# Substitutions in a minibinder against a bacterial hydrolase

A tyrosine, with its broad aromatic ring and polar tip, sits in a loop at the binding site of our target, a bacterial hydrolase.

Target sequence: MFRISKEDTALIVIDVQEKLIPAMDPKVYERIRNNIIKLIKSFKIIGSPVLVTQQYTKGLGGTVKEITEEAGEEFFEKVTFSCCGEKAFIERLKNEGVKNLILVGMETHVCVLQTAVDLIENGFNVHVVADSVCSRAKFNWEIGLRFMEKAGAVVTVSETVLFQLLGAAGTPEFKEVSKLIK

Starting binder, 74 residues: SGLSESAKQEIQAGLYAYQVHEKVKAELEEIKEIMRDYFEEHGITIQQFFDFAKDELGWSEDEIRRIIKDVFGQ

Backbone model:
Amino acid sequence: MFRISKEDTALIVIDVQEKLIPAMDPKVYERIRNNIIKLIKSFKIIGSPVLVTQQYTKGLGGTVKEITEEAGEEFFEKVTFSCCGEKAFIERLKNEGVKNLILVGMETHVCVLQTAVDLIENGFNVHVVADSVCSRAKFNWEIGLRFMEKAGAVVTVSETVLFQLLGAAGTPEFKEVSKLIK
Amino acid sequence: SGLSESAKQEIQAGLYAYQVHEKVKAELEEIKEIMRDYFEEHGITIQQFFDFAKDELGWSEDEIRRIIKDVFGQ
């Protein structure tokens, strides 16, 4: 549950959408956006899957260009808060053979939280990345993280995720990812 | 409420989007139009919405009435 490897771990980028972002504190969003982009780039270098979701795009807009430029344009569409409301999402996770899911995006206490709980109930190990999730209010971010931890998720940070996946120093992947982390 | 599961999901997403747009004071008329169009297209009554928001979503009656007035033009 606490150990992750590149062979059984995927990054899930949840609902980082054009019309949702203006409701977030701009400095908080800038920080988590930068961390999310580093994670996407690193997962691509490492060879681990990156899945992107978006919700109710007619009301919330599409996934931001910064994310699509790095992750591609394949999205899991949903109207539900939980990503697990889409059967195709669960089937994709099983087909990829992943056991560990790294959650980033927004909102911490809504879509991220409900996805985390559903994934745990479906037998997955969940790691929520505290410096890569946000909510409209800091209190909701804080409570959302505590809720997910109580539910069985590992609360982590972006740098911890990357070092767990990289393993030994000195590999080509470690060298490339280290340039992104700084 | 008598609403289908897909209608419940759509109403929840619409209310969430409404709250987001209300906070930023932007594009609120667009989300109101989307909500009105969905209700008309699917034959959803204001009473069905009221009952769902109150009984299943736990919203206060005053809050629901404010949304109804703002979106549907009391």

All structures and binding changes here are computed predictions rather than experimental observations. Each design modifies the best one so far, the incumbent, and is compared with it.

## Design 1

Do glutamate 10 to lysine and alanine 13 to methionine damage binding? They do; predicted binding suffers. These first-helix substitutions reverse a charge and add bulk, but neither this design nor the start docks reliably, so contacts offer no explanation.

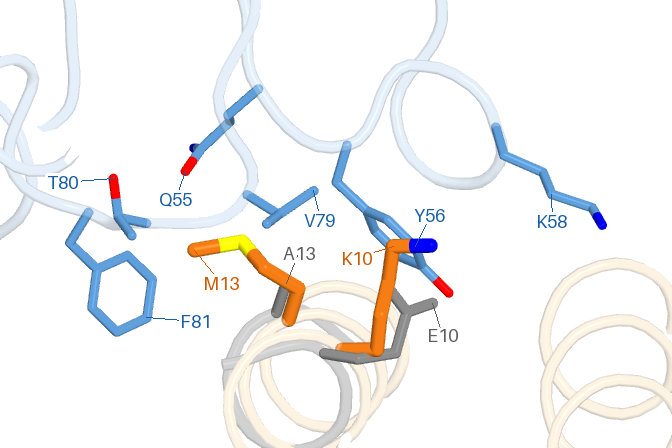
Glutamate 10 to lysine and alanine 13 to methionine, old side chains gray and new orange, with target residues including Tyr56 and Lys58 in blue. These views use one predicted model apiece and draw its polar contacts as dashes; the text counts only contacts that most of the models share.

## Design 2

Are tyrosine 16 to methionine and glutamine 19 to glutamate a gain or a loss? Seemingly a loss in computed binding. The first helix sheds a ring and gains a negative charge, again without a dependable complex to interpret. The start remains the incumbent.

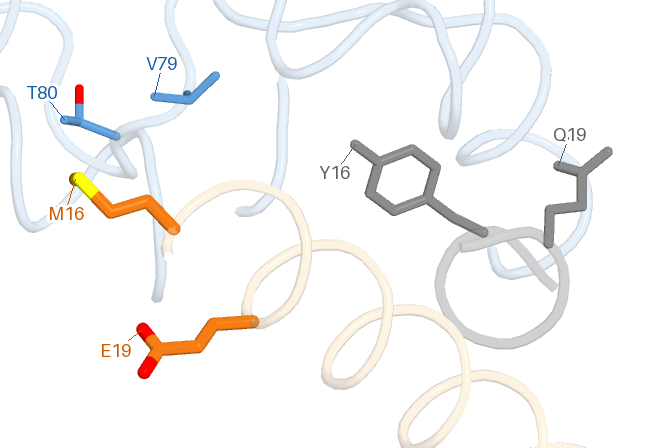
Tyrosine 16 to methionine and glutamine 19 to glutamate, with target Val79 and Thr80.

## Design 3

Are alanine 26 to glutamate and histidine 42 to asparagine tolerated? Yes, and predicted affinity even improves, so both carry forward. The binder now settles into a defined position. Neither second-helix residue touches the target consistently, so the benefit may be indirect.

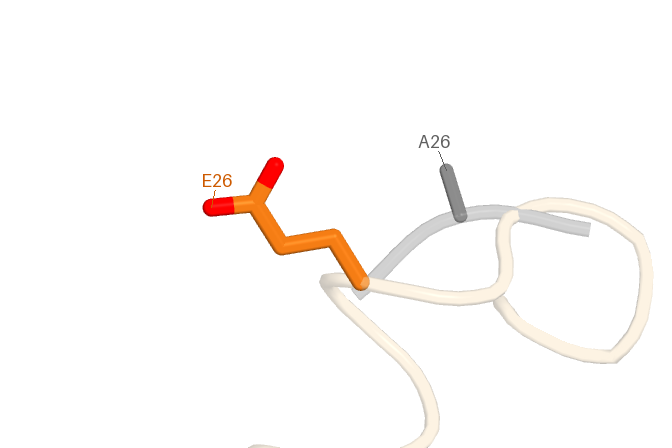
Alanine 26 to glutamate, with no target residue close enough to draw.

## Design 4

Do alanine 13 to serine and glutamate 30 to isoleucine affect binding? They seem to: modelled binding weakens greatly. In the incumbent, Ala13 rests against target Tyr56 and Glu30 forms a salt bridge with target Lys19. Serine adds polarity and isoleucine removes the charge; either could explain why the variant has no reliable placement.

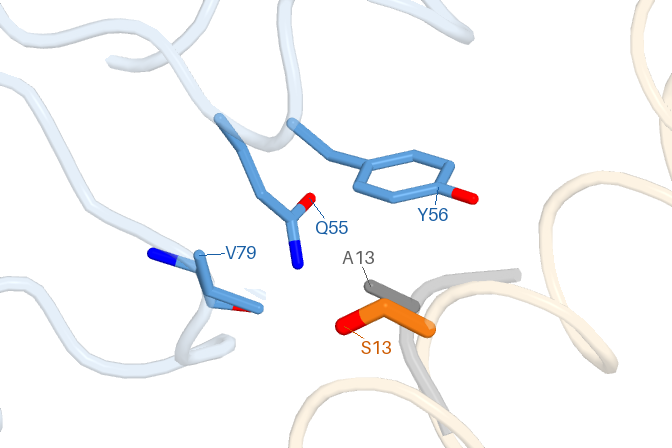
Alanine 13 to serine, with target Gln55, Tyr56 and Val79.

## Design 5

Do glutamine 9 to serine and glycine 14 to isoleucine help or harm? They harm predicted binding. The incumbent's Gln9 lies against target Thr80, while its Gly14 grazes target Tyr56. Docking becomes uncertain, perhaps because serine falls short or isoleucine crowds the ring.

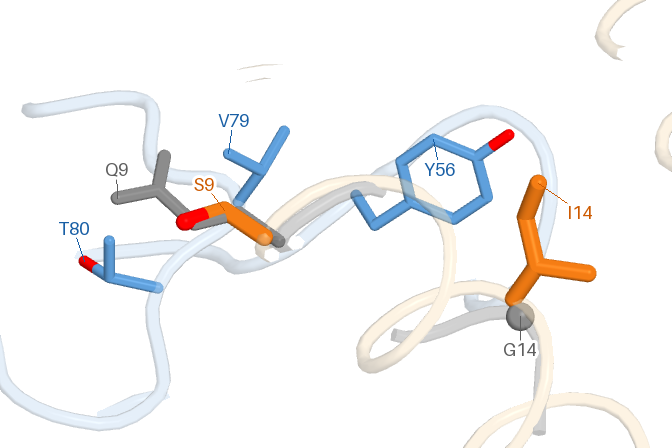
Glutamine 9 to serine and glycine 14 to isoleucine, with target Tyr56 and Thr80.

## Design 6

Is binding damaged by tyrosine 16 to arginine and histidine 21 to methionine? It is; predicted binding suffers badly. Binder Tyr16 nestles among target Leu20, Leu60 and Phe81 and hydrogen-bonds to target Glu107. Binder His21 meets target Lys19 and hydrogen-bonds to the target backbone at Gly59.

Arginine brings charge into a largely hydrophobic patch, and methionine cannot replace histidine's hydrogen bond. Either may be why no convincing complex forms.

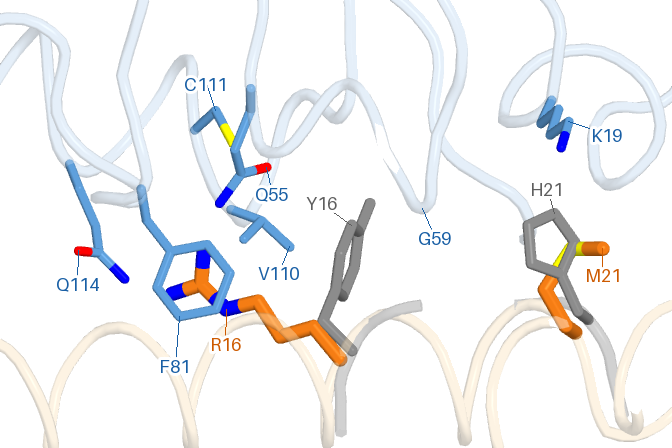
Tyrosine 16 to arginine and histidine 21 to methionine, with target Lys19, Gly59, Phe81 and Val110.

## Design 7

Would you call glutamine 12 to phenylalanine a gain or a loss? Seemingly a large gain in predicted binding, making this the incumbent. Both side chains contact target Phe81, but a second aromatic ring plausibly suits it better. Binder Ala13, Val20 and Lys23 also gain contacts with target Val79, Leu60 and Ala23, respectively, while binder Ile31 eases away from target Gly59.

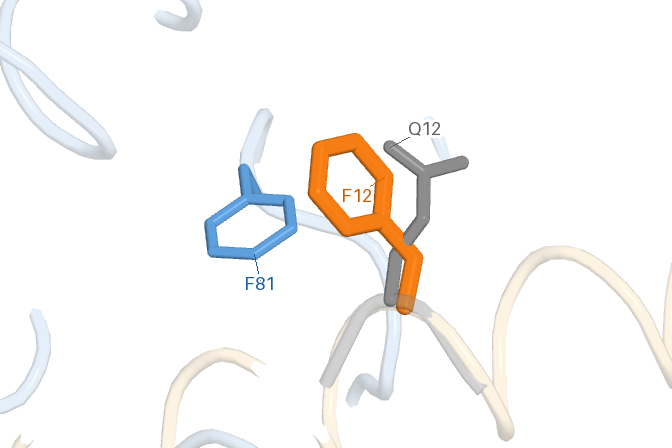
Glutamine 12 to phenylalanine, with target Phe81.

## Design 8

Are glutamate 10 to leucine and glycine 14 to isoleucine tolerated? No, expected affinity falls sharply. Binder Glu10 leans on target Tyr56 and forms a salt bridge with target Lys58, which leucine cannot do. Isoleucine may also crowd Tyr56, though the variant docks too uncertainly to tell.

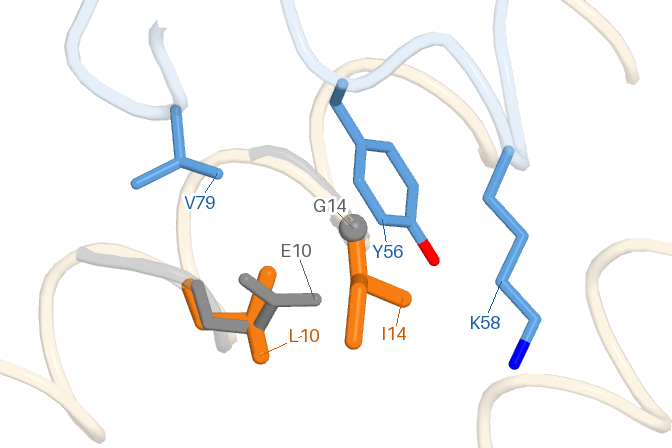
Glutamate 10 to leucine and glycine 14 to isoleucine, with target Tyr56 and Lys58.

## Design 9

Do valine 20 to methionine and histidine 21 to glutamine alter binding? They seem to: computed binding is much weaker. Binder Val20 fits against target Leu20 and Leu60, where methionine may be too long. Glutamine can hydrogen-bond, but perhaps not with the geometry binder His21 offers target Gly59. No dependable arrangement emerges.

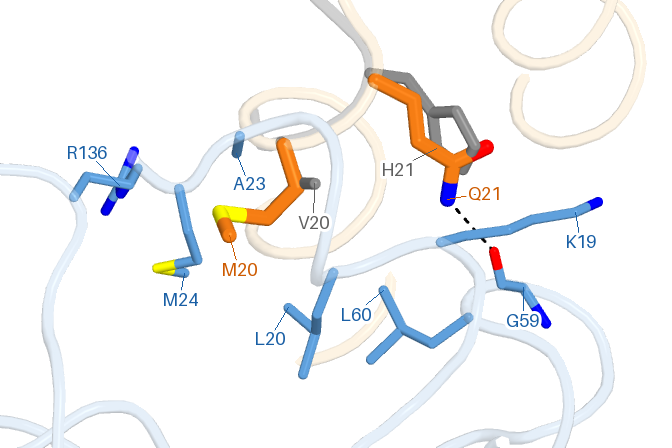
Valine 20 to methionine and histidine 21 to glutamine, with target Lys19, Leu20, Gly59 and Leu60.

## Design 10

Plainly, do alanine 17 to valine and isoleucine 34 to phenylalanine help or harm? They harm predicted binding severely. Binder Ala17 tucks against target Tyr56 and Leu60, and binder Ile34 against target Lys58. Both replacements are larger, so crowding could explain the loss of a clear binding position.

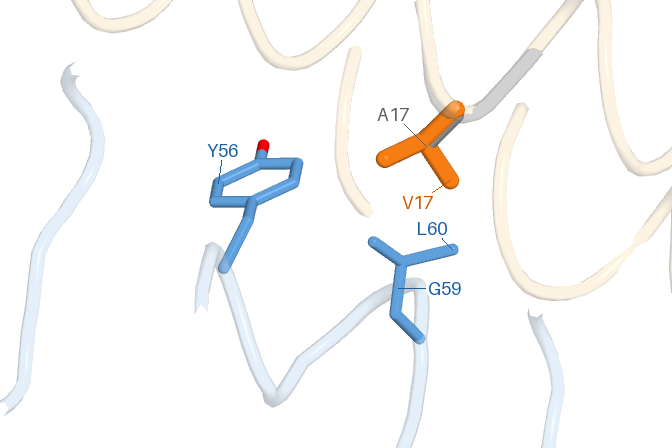
Alanine 17 to valine, with target Tyr56, Gly59 and Leu60.

## Design 11

Does isoleucine 31 to histidine damage binding? It doesn't; predicted binding is about the same, and the incumbent stays. On the binder's second helix, Ile31 only brushes target Tyr56 and Gly59, whereas histidine rests against Tyr56. Binder Lys23 gains a hydrogen bond to the backbone of target Ala23, but binder Ala13 and Val20 lose target Val79 and Leu60, respectively. These changes may cancel.

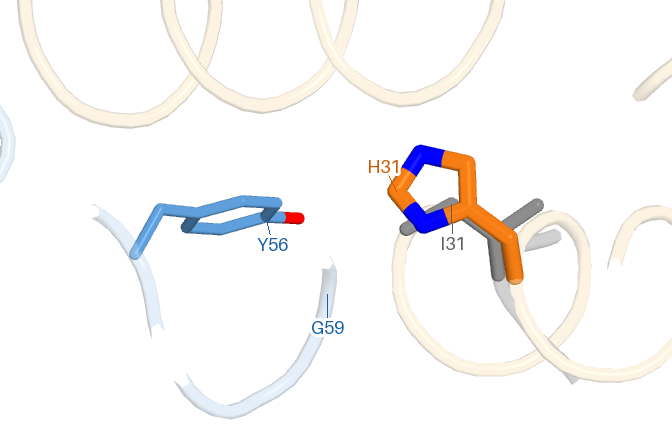
Isoleucine 31 to histidine, with target Tyr56 and Gly59.

## Design 12

Are phenylalanine 12 to glutamine and glutamate 27 to leucine a gain or a loss, in your view? Seemingly a gain in modelled binding, and both carry forward. Binder Gln12 still touches target Phe81. Binder Leu27 gives up a salt bridge to target Lys19 but still lies against it, perhaps suiting lysine's hydrocarbon stem. Elsewhere, binder Tyr16 reaches target Val110, binder Val20 trades target Leu60 for Arg136, and binder Lys23 loses its packing.

Design 3 differs from this one only at position 27, which isolates leucine as beneficial. Nothing here shows that removing the phenylalanine helps.

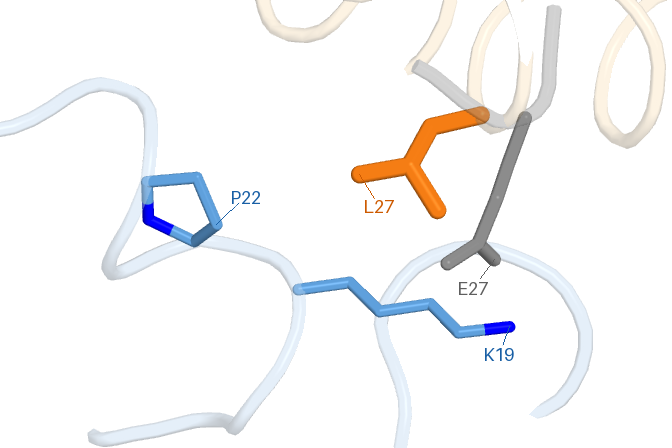
Glutamate 27 to leucine, with target Lys19 and Pro22.

## Design 13

Is alanine 17 to serine tolerated? No, predicted affinity drops steeply. Binder Ala17 presents a methyl group to target Tyr56 and Leu60. One added hydroxyl leaves the docking uncertain, probably because burying a polar group there is costly.

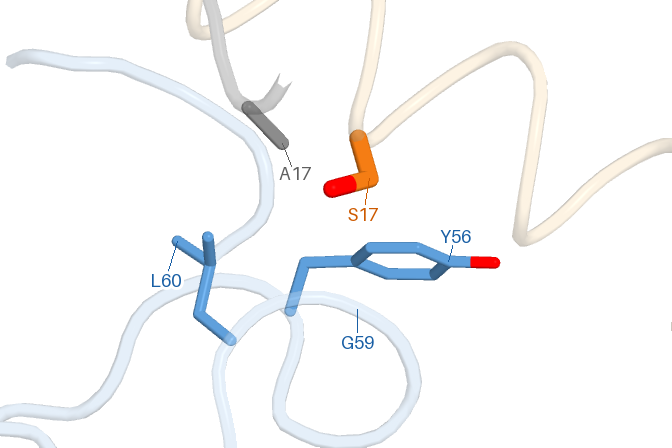
Alanine 17 to serine, with target Tyr56, Gly59 and Leu60.

## Design 14

Do glycine 14 to glutamine and isoleucine 31 to histidine affect binding? They seem to: modelled binding weakens greatly. Both new side chains press on target Tyr56, while binder position 31 leaves target Gly59 and binder Val20 loses target Arg136. Since histidine alone is neutral in Design 11, suspicion falls on the glutamine, or on the pair crowding one ring.

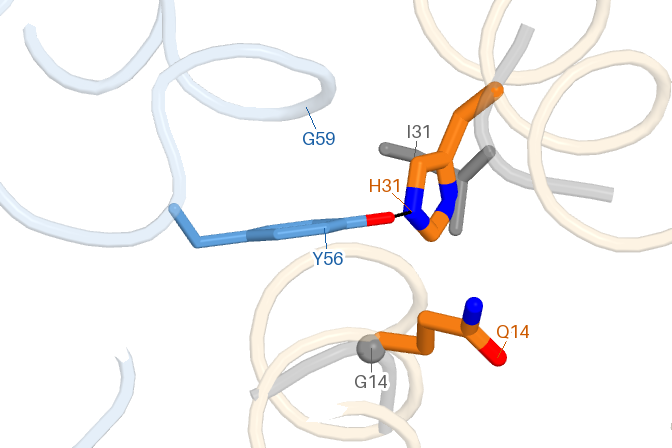
Glycine 14 to glutamine and isoleucine 31 to histidine, with target Tyr56 and Gly59.

## Design 15

Do glycine 14 to phenylalanine and leucine 27 to glutamine help or harm? They do great harm to predicted binding. Phenylalanine adds bulk where glycine skims target Tyr56, and glutamine puts a polar group where leucine meets target Lys19. Either might account for the lack of a trustworthy complex.

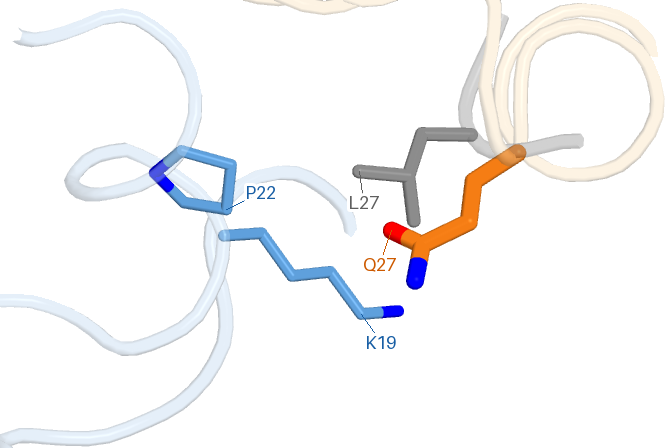
Leucine 27 to glutamine, with target Lys19 and Pro22.

## Design 16

Do valine 24 to asparagine and isoleucine 31 to histidine damage binding? They don't; predicted binding improves, and both are kept. In a binder loop, Val24 has no lasting target contact, while asparagine lightly touches target Pro22. Binder position 31 again swaps target Gly59 for Tyr56, and binder Val20 loses target Arg136. Asparagine may suit the loop and histidine the neighbouring ring, but neither earns sole credit.

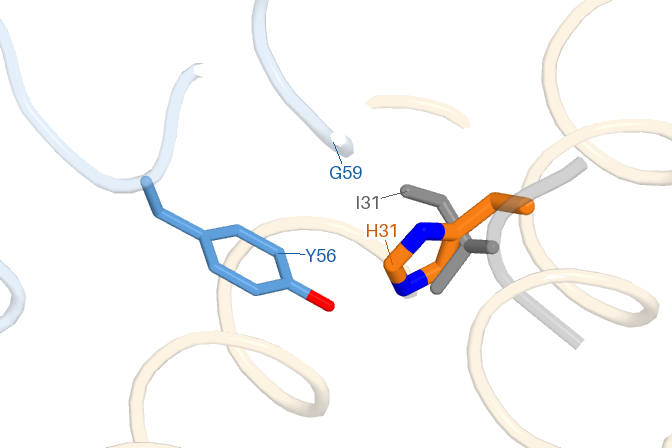
Isoleucine 31 to histidine, with target Tyr56 and Gly59.

## What this target wants

Design 16 is the best overall, with far better predicted binding than the start. It carries the new residues Asn24, Glu26, Leu27, His31 and Asn42.

Its sequence: SGLSESAKQEIQAGLYAYQVHEKNKELLEEHKEIMRDYFEENGITIQQFFDFAKDELGWSEDEIRRIIKDVFGQ

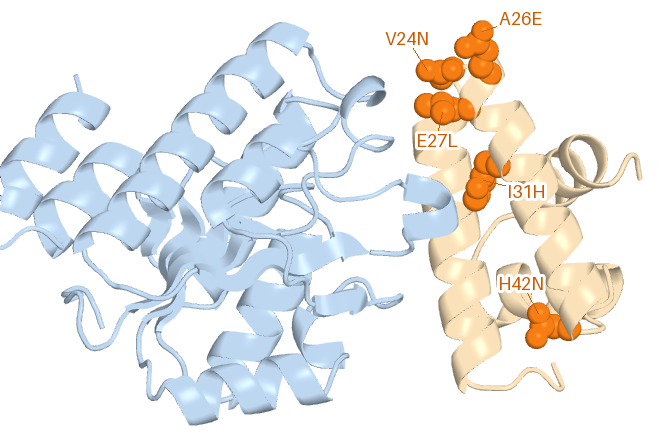
The final complex, target pale blue and binder pale orange, with side chains that differ from the start as orange spheres.

The predictions favor small binder residues around target Tyr56: Ala13, Gly14 and especially Ala17, with Glu10 and His31 alongside. They favor binder Tyr16 and Val20 on the hydrophobic patch of target Leu20, Leu60, Phe81 and Val110, with hydrogen bonds from binder Tyr16 to target Glu107 and binder His21 to target Gly59. Phenylalanine at binder position 12 also suits target Phe81, though it is untested with Leu27.

At the target's lysines, the favored design combines charge with nonpolar packing: binder Glu30 and Leu27 meet Lys19, while binder Glu10 and Ile34 meet Lys58.

The predictions argue most directly against a polar serine at binder position 17. They also discourage enlarging Gly14 or Ala17, or replacing Glu10, Tyr16, His21 or Glu30, although those warnings rest on paired substitutions.